# Side-chain changes in a nanobody against a helix-turn-helix protein

The target is a helix-turn-helix protein from Phyllobacteriaceae, possibly one domain of a longer chain.

Target sequence: MAKGRLSADMRDVERPSHRAEAGRWLRQKREAAGLTQRELAEKVGVLYYTYISQVELGQGKIIPERWPAWAEALDVHPRIFSMKMLQSYEPFAYKMIFGDDELQ

Starting nanobody: QWQLVESGGGLVQAGGSLRLSCTASGFTFIPDLMGWYRQTAGNEREWVAFINIGGNTLYADSVEGRFTISRDNAKNTVYLQMNSLKPEDTAVYYCAAFYFDGEEWLIRLYWGQGTPVTVSS

A model of the two together, with the target as the first chain:
Amino acid sequence: MAKGRLSADMRDVERPSHRAEAGRWLRQKREAAGLTQRELAEKVGVLYYTYISQVELGQGKIIPERWPAWAEALDVHPRIFSMKMLQSYEPFAYKMIFGDDELQ
Amino acid sequence: QWQLVESGGGLVQAGGSLRLSCTASGFTFIPDLMGWYRQTAGNEREWVAFINIGGNTLYADSVEGRFTISRDNAKNTVYLQMNSLKPEDTAVYYCAAFYFDGEEWLIRLYWGQGTPVTVSS
Repeated sequence: MAKGRLSADMRDVERPSHRAEAGRWLRQKREAAGLTQRELAEKVGVLYYTYISQVELGQGKIIPERWPAWAEALDVHPRIFSMKMLQSYEPFAYKMIFGDDELQ
Repeated sequence: QWQLVESGGGLVQAGGSLRLSCTASGFTFIPDLMGWYRQTAGNEREWVAFINIGGNTLYADSVEGRFTISRDNAKNTVYLQMNSLKPEDTAVYYCAAFYFDGEEWLIRLYWGQGTPVTVSS
């Protein structure tokens, strides 16, 4: 979140945007890889595919320790995956680490 | 293996001050970003403050002007000076370190065990 966030109308469109955007991106990558949610759950080592569903809906997030397994399962370069996850889940941390070299 | 150890939490009256410390040990690298989060029961962790390797700082709106983050790279320690404490600042405070492993193209996130802070009215 930048300090210049706009007025109260942002509450009307206040995105669950960090997680929701990540979730949509992850779903697109899963579908492009030809995987069902159950197949992805098996590949990344989670017990319940409903976790995949929650993450894709923006109702959960992937902890950083699991990012490498997801990147491999989704055939996404580890750099791209990690930066996307950090930007989506921890935008202030992303800014502080990569701010002048933003990929936006 | 990385270990983060927080200290300095406790009970304090509103308007008081506390200084939290977080020491990183077992490392040969300086984290790219260190900072503090806090968590109340039933809620997700809330970001509080960051300091990067260059010494630049950023604060959550709720604490800006009252909290100051600083670091001592020689000791691998980050401090959070908390002034003008309010009951709303009551939480478990967690130190966090972000580490960009450029060789593996990975971002690693480490957490401390947490140090409780209680601000009584």

The site is mostly helical and hydrophobic, taking in target Pro64, Trp67, Leu86 and much of the stretch from Phe92 to Phe98, along with the charged Arg19 and Glu90. Every structure and outcome here is computed, with nothing measured in a laboratory.

Each variant makes one change to the parent sequence, the best binder so far, and is compared with it. Numbering is sequential along each chain and follows no antibody scheme.

## Asparagine 52 to tryptophan

Binder Asn52, in CDR2, rests against target Met96 and hydrogen-bonds to its backbone. Would you expect tryptophan here to destabilise the complex?

Yes, the predicted loss is large, and the parent sequence stays. No reliable pose emerges. Probably the bulky ring neither fits the space nor preserves the hydrogen bond.

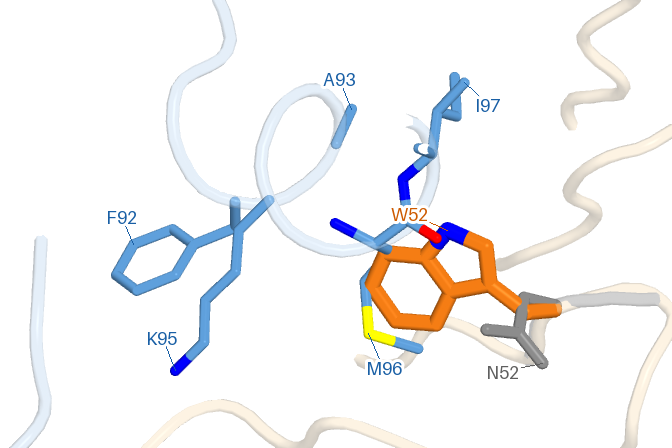
Asparagine 52 (gray) to tryptophan (orange), laid onto the parent's pose, with target residues including Met96 in blue. These views use one predicted model apiece and draw its polar contacts as dashes; some don't hold up in repeat predictions, and the text doesn't count them.

## Phenylalanine 98 to tryptophan

Binder Phe98, in CDR3, meets target Leu86, Ala93 and Ile97. May I ask whether tryptophan is bad news for binding?

No, the prediction is very good news, and this variant becomes the parent sequence. The pose shifts, and Trp98 keeps those partners while reaching target Pro64 and Glu90. The larger ring seems to fill space that phenylalanine leaves empty.

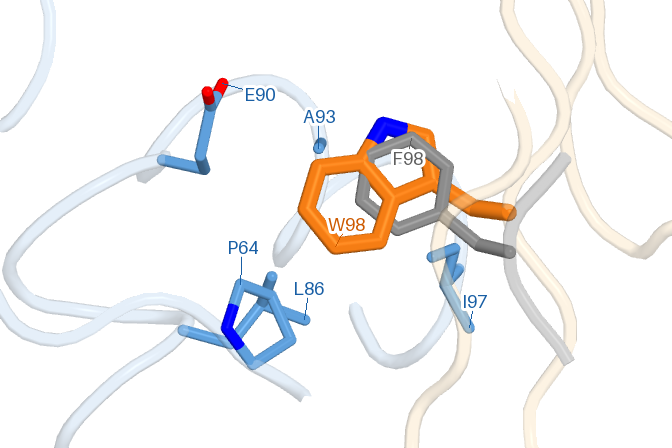
Phenylalanine 98 to tryptophan, with target Pro64, Leu86, Glu90, Ala93 and Ile97.

## Tryptophan 105 to arginine

Binder Trp105, in CDR3, lies along target His77, Pro78 and Arg79. Does arginine tighten or loosen the modelled complex?

It loosens it, so tryptophan stays. In a shifted pose, Arg105 keeps His77 and forms a backbone-to-backbone hydrogen bond with Arg79, but no longer packs against Pro78 or Arg79. Binder Phe100 trades target Phe98 for Arg79, and binder Ile107 gains target Met83. Losing the broad ring, and placing a positive charge near Arg79, may outweigh those gains.

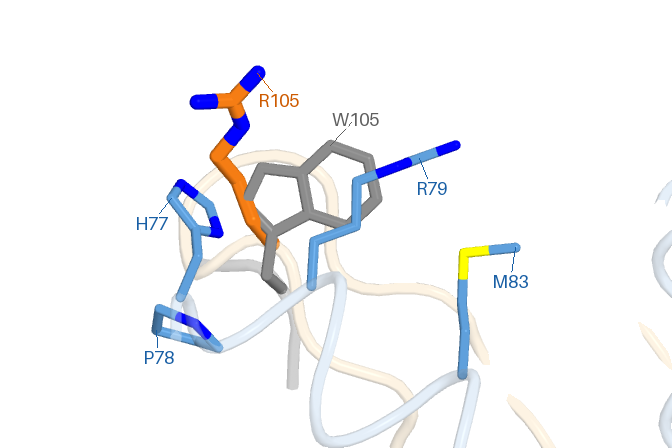
Tryptophan 105 to arginine, with target His77, Pro78, Arg79 and Met83.

## Isoleucine 107 to leucine

Binder Ile107, in CDR3, sits among target Trp67, Ser82, Leu86 and Phe98. Would you expect its isomer leucine to destabilise the complex?

Yes, the complex is likely destabilised, and the change is dropped. The pose moves, Leu107 retains only Trp67 and Leu86, and binder Phe100 picks up target Arg79. Since both isomers are hydrophobic, the position of the branch probably matters.

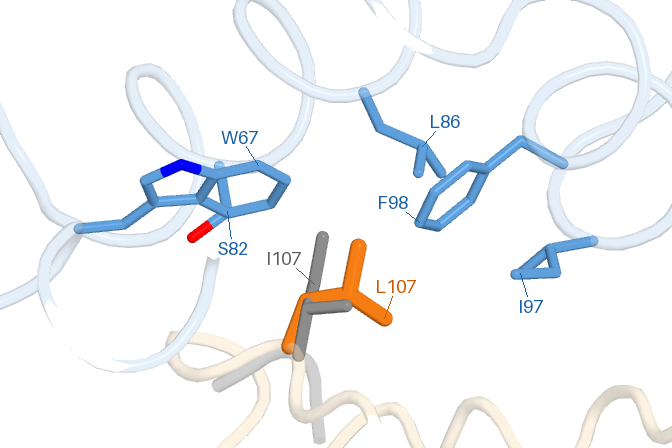
Isoleucine 107 to leucine, with target Trp67, Ser82, Leu86 and Phe98.

## Glycine 102 to arginine

Binder Gly102, in CDR3, has no lasting contact with the target. Is arginine here bad news for binding?

No, it is predicted to be good news, and it joins the parent sequence. The pose shifts, yet Arg102 finds no steady partner either, so the contacts do not explain the gain.

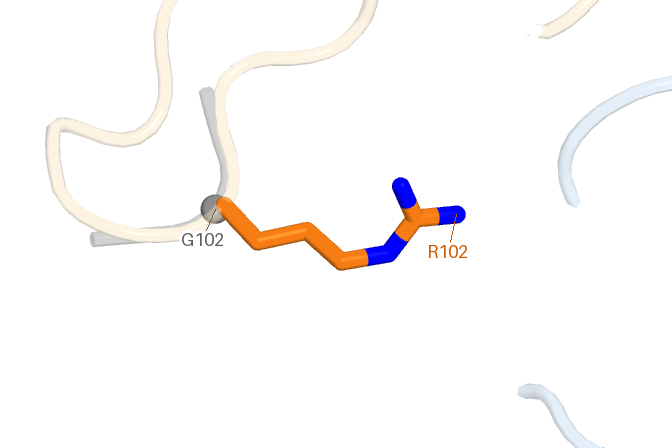
Glycine 102 to arginine, with no target residue close enough to draw.

## Tyrosine 59 to phenylalanine

Binder Tyr59, in CDR2, leans on target Arg5. In the model, does phenylalanine tighten or loosen the complex?

Neither, and tyrosine stays. Phe59 only grazes target Ala8, which suggests that the hydroxyl and the Arg5 contact contribute little.

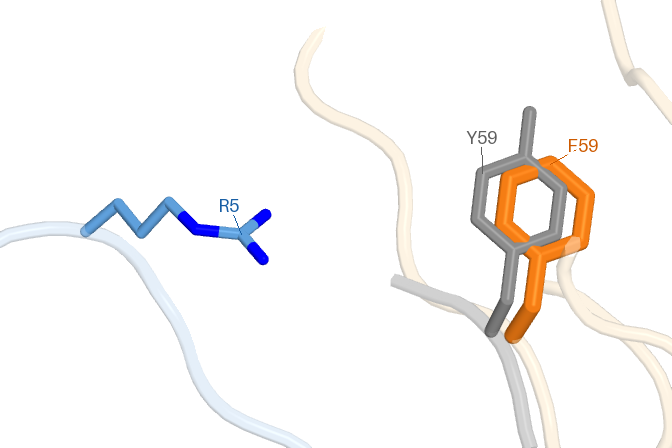
Tyrosine 59 to phenylalanine, with target Arg5.

## Threonine 57 to serine

Binder Thr57, in CDR2, makes backbone-to-backbone hydrogen bonds with target Gly4 and Leu6. Would you expect serine to destabilise the complex?

No, stability likely stays about the same, and the parent sequence stands. Ser57 keeps these bonds, which presumably have no need of threonine's methyl group.

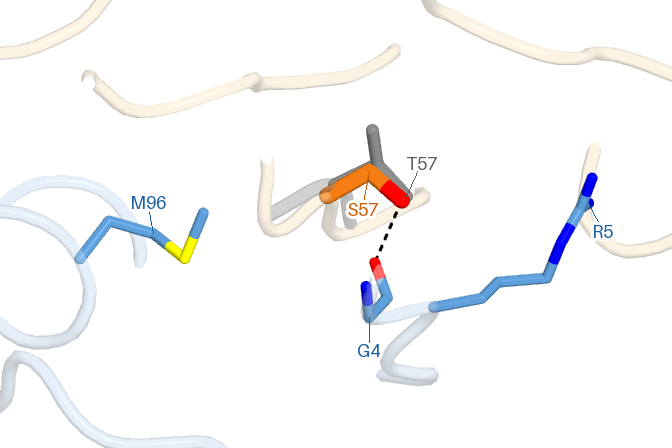
Threonine 57 to serine, with target Gly4, Arg5 and Met96.

## Asparagine 56 to glutamate

Binder Asn56, in CDR2, just brushes target Gly4 and Met96. May I ask whether glutamate is bad news for binding?

The predicted news is neither good nor bad, so asparagine remains. Glu56 brushes only Met96, perhaps lying too far out for its charge to matter.

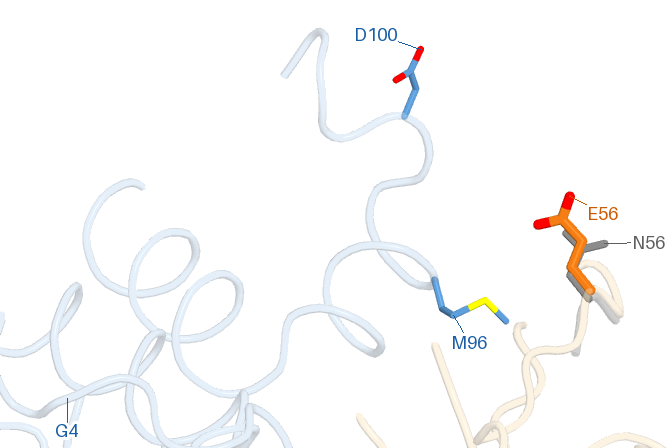
Asparagine 56 to glutamate, with target Gly4, Met96 and Asp100.

## Leucine 109 to aspartate

Binder Leu109, in CDR3, rests on target Pro64. Does aspartate tighten or loosen the computed complex?

It loosens it greatly, and leucine is kept. There is no trustworthy pose to inspect, but a carboxylate is costly to strip of water and would probably sit poorly against a nonpolar proline ring.

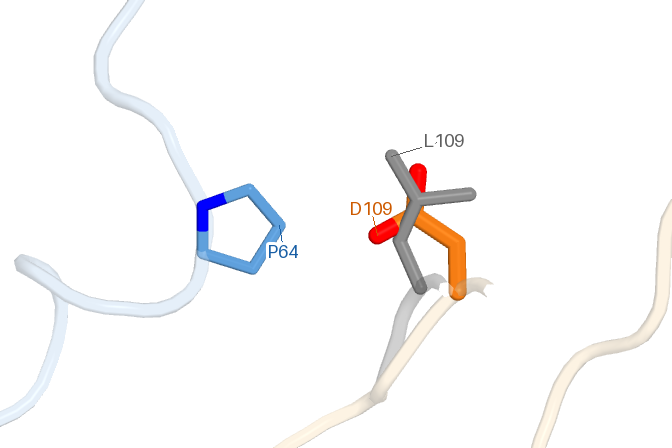
Leucine 109 to aspartate, with target Pro64.

## Phenylalanine 100 to valine

Binder Phe100, in CDR3, touches target Phe98. Would you expect the smaller valine to destabilise the complex?

No, the complex is likely stabilised, and valine enters the parent sequence. Val100 keeps that contact as the pose shifts, and binder Trp105 gains target Met83 and Phe98. The smaller side chain may let the loop settle more snugly. Binder Leu109 meanwhile leaves target Pro64, hinting that aspartate's penalty at 109 involves more than a lost contact.

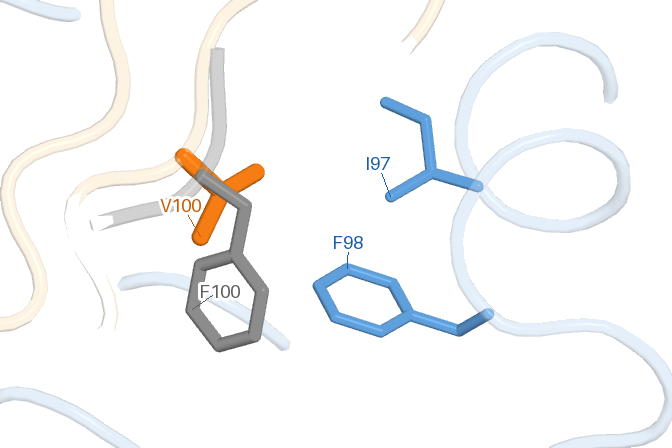
Phenylalanine 100 to valine, with target Ile97 and Phe98.

## Glutamate 104 to arginine

Binder Glu104, in CDR3, skims target Pro78. Is reversing its charge with arginine bad news for binding?

No, the prediction is neutral, and glutamate stays. The pose shifts, but Arg104 still only skims Pro78, so charge here seems unimportant.

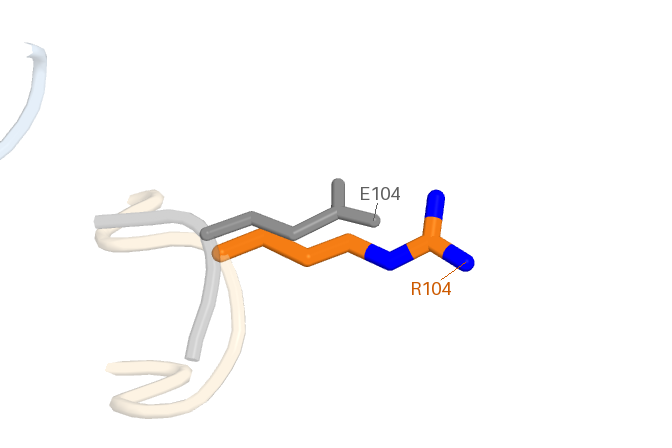
Glutamate 104 to arginine, with the parent laid onto the new pose and no target residue near enough to draw.

## Aspartate 32 to proline

Binder Asp32, in CDR1, lies against target Ile97. In the model, does proline tighten or loosen the complex?

It loosens it, and the change is dropped. Pro32 holds no steady contact, although binder Val100, Arg102 and Arg108 gain target Ile97, Phe98 and Glu65, respectively. The lost contact, or proline's constraint on the backbone, may cost more than these return.

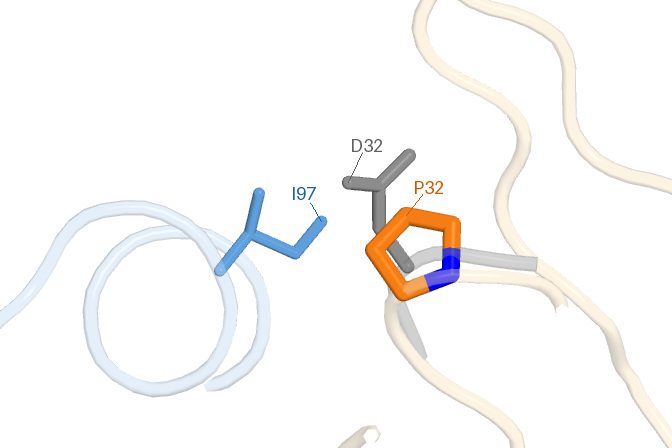
Aspartate 32 to proline, with target Ile97.

## Arginine 108 to serine

Binder Arg108, in CDR3, has no regular partner on the target. Would you expect serine to destabilise the complex?

No, predicted stability is much the same, and arginine remains. The pose shifts, but Ser108 is equally unengaged, which probably explains the indifference.

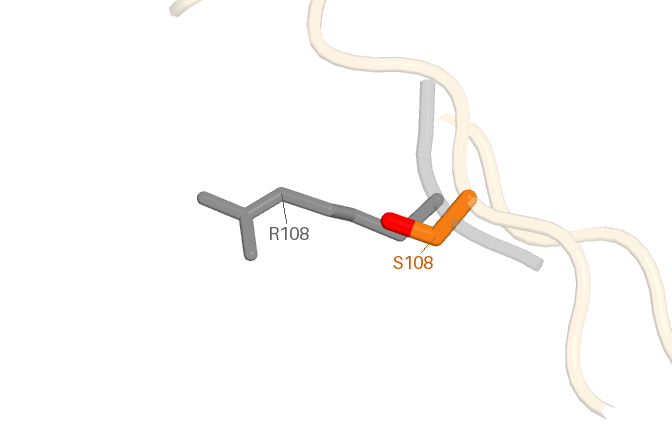
Arginine 108 to serine, with no target residue close enough to draw.

## Leucine 58 to methionine

Binder Leu58, in CDR2, packs against target Phe92 and Met96. May I ask whether methionine is bad news for binding?

It is computed to be neither good nor bad, so leucine stays. In a shifted pose, Met58 keeps those partners and adds target Lys95. Either hydrophobic chain seems to cover this patch adequately.

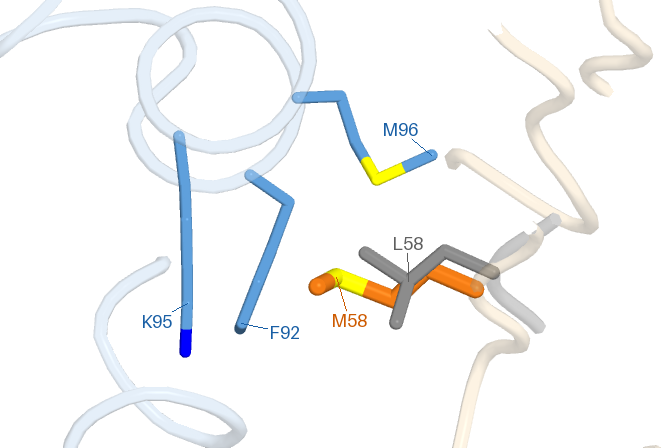
Leucine 58 to methionine, with target Phe92, Lys95 and Met96.

## Phenylalanine 50 to methionine

Binder Phe50, in CDR2, covers target Phe92, Ala93 and Met96. Does methionine tighten or loosen the modelled complex?

It loosens it, and the parent sequence stands. Met50 touches the same residues, but the pose moves and binder Tyr37 stops packing against target Glu90. A flexible chain may brace this region less well than phenylalanine's ring.

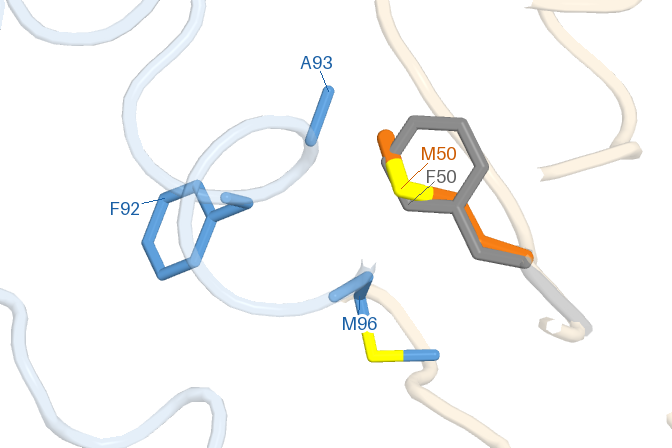
Phenylalanine 50 to methionine, the parent laid onto the new pose, with target Phe92, Ala93 and Met96.

## Asparagine 56 to phenylalanine

In the current parent sequence, Asn56 of CDR2 only grazes target Met96. Would you expect phenylalanine to destabilise the complex?

No, stability likely stays about level, and the change is not kept. The pose shifts and Phe56 settles against target Gly4, a contact apparently worth little.

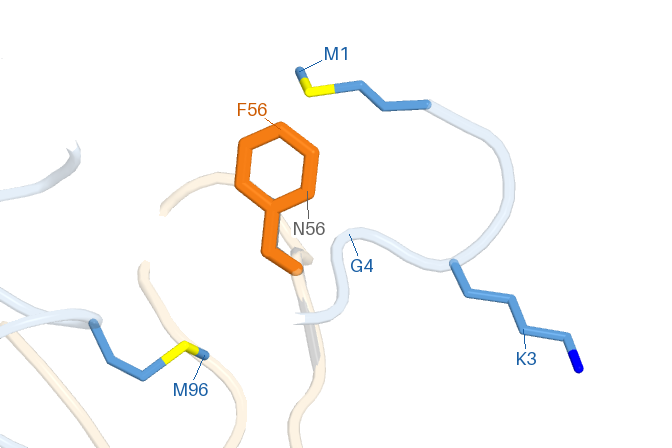
Asparagine 56 to phenylalanine, the parent laid onto the new pose, with target Met1, Lys3, Gly4 and Met96.

## Phenylalanine 50 to tryptophan

Binder Phe50, again, meets target Phe92, Ala93 and Met96. Is the larger ring of tryptophan bad news for binding?

Yes, it is predicted to be bad news, and phenylalanine stays. Trp50 keeps only Met96 as the pose shifts. Binder Glu64 gains a salt bridge to target Arg5, but binder Glu44 loses its bridge to target Arg19, and binder Tyr37 its packing against target Glu90. The ring is probably too large and displaces the framework.

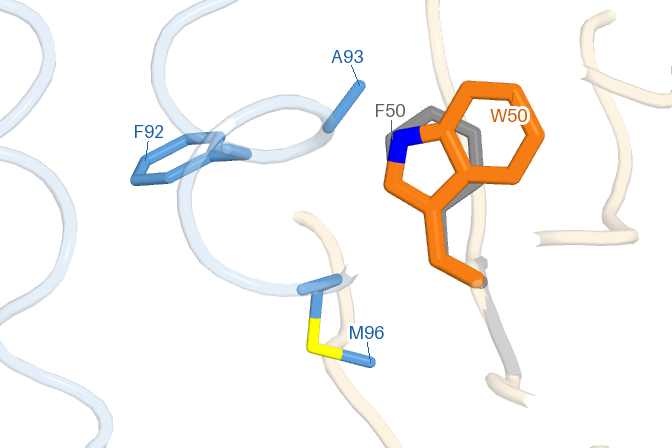
Phenylalanine 50 to tryptophan, the parent laid onto the new pose, with target Phe92, Ala93 and Met96.

## Asparagine 56 to tyrosine

Binder Asn56 still makes only glancing contact with target Met96. In the model, does tyrosine tighten or loosen the complex?

Neither, and asparagine remains. Despite a shifted pose, Tyr56 touches Met96 just as lightly, as might be expected at the rim of an interface.

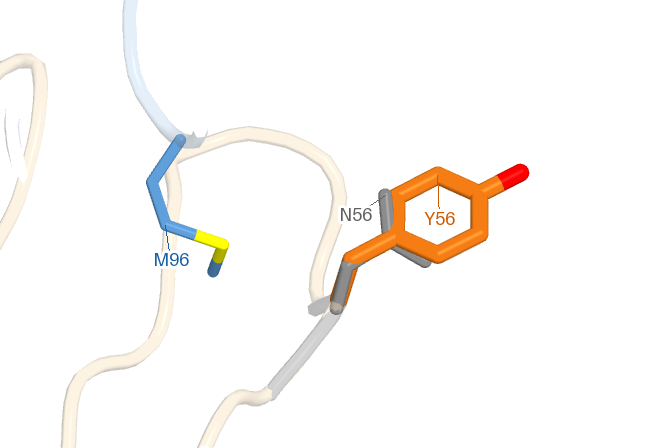
Asparagine 56 to tyrosine, with target Met96.

## What the predictions favor

The best design combines phenylalanine 98 to tryptophan, glycine 102 to arginine and phenylalanine 100 to valine. It ranks far above the start, with a confidently predicted interface.

Final sequence: QWQLVESGGGLVQAGGSLRLSCTASGFTFIPDLMGWYRQTAGNEREWVAFINIGGNTLYADSVEGRFTISRDNAKNTVYLQMNSLKPEDTAVYYCAAWYVDREEWLIRLYWGQGTPVTVSS

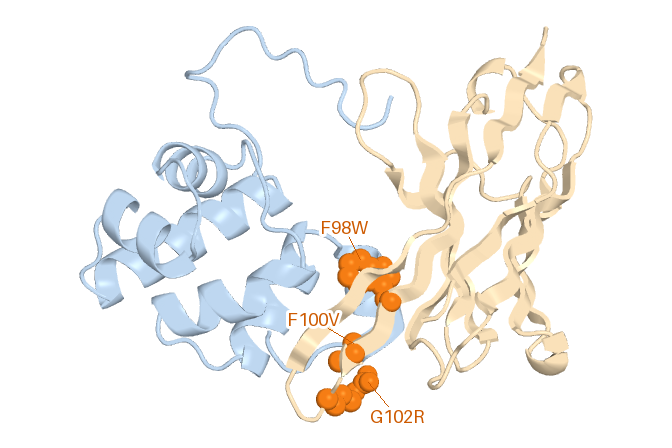
The whole final complex, target pale blue and binder pale orange, with the changed side chains as orange spheres.

The predictions favor hydrophobic side chains of closely matched size. In the binder's CDR3, that means large tryptophans at 98 and 105, compact valine at 100, isoleucine over leucine at 107, and leucine at 109. Arg102 is also favored, for reasons the contacts leave open.

Against target Phe92, Ala93 and Met96, binder Phe50 fares better than methionine or tryptophan, while position 58 accepts leucine or methionine. The small, hydrogen-bonding Asn52 and the CDR1 residue Asp32 each outrank the one replacement tried. Binder Leu33 and Trp47 add nonpolar packing, and Tyr37 and Glu44 pair with target Glu90 and Arg19, though no variant tests these directly.

The predictions warn against bulk at binder position 52, aspartate at 109, arginine at 105 and proline at 32. They are largely indifferent to the changes tried at 56, 57, 59, 104 and 108.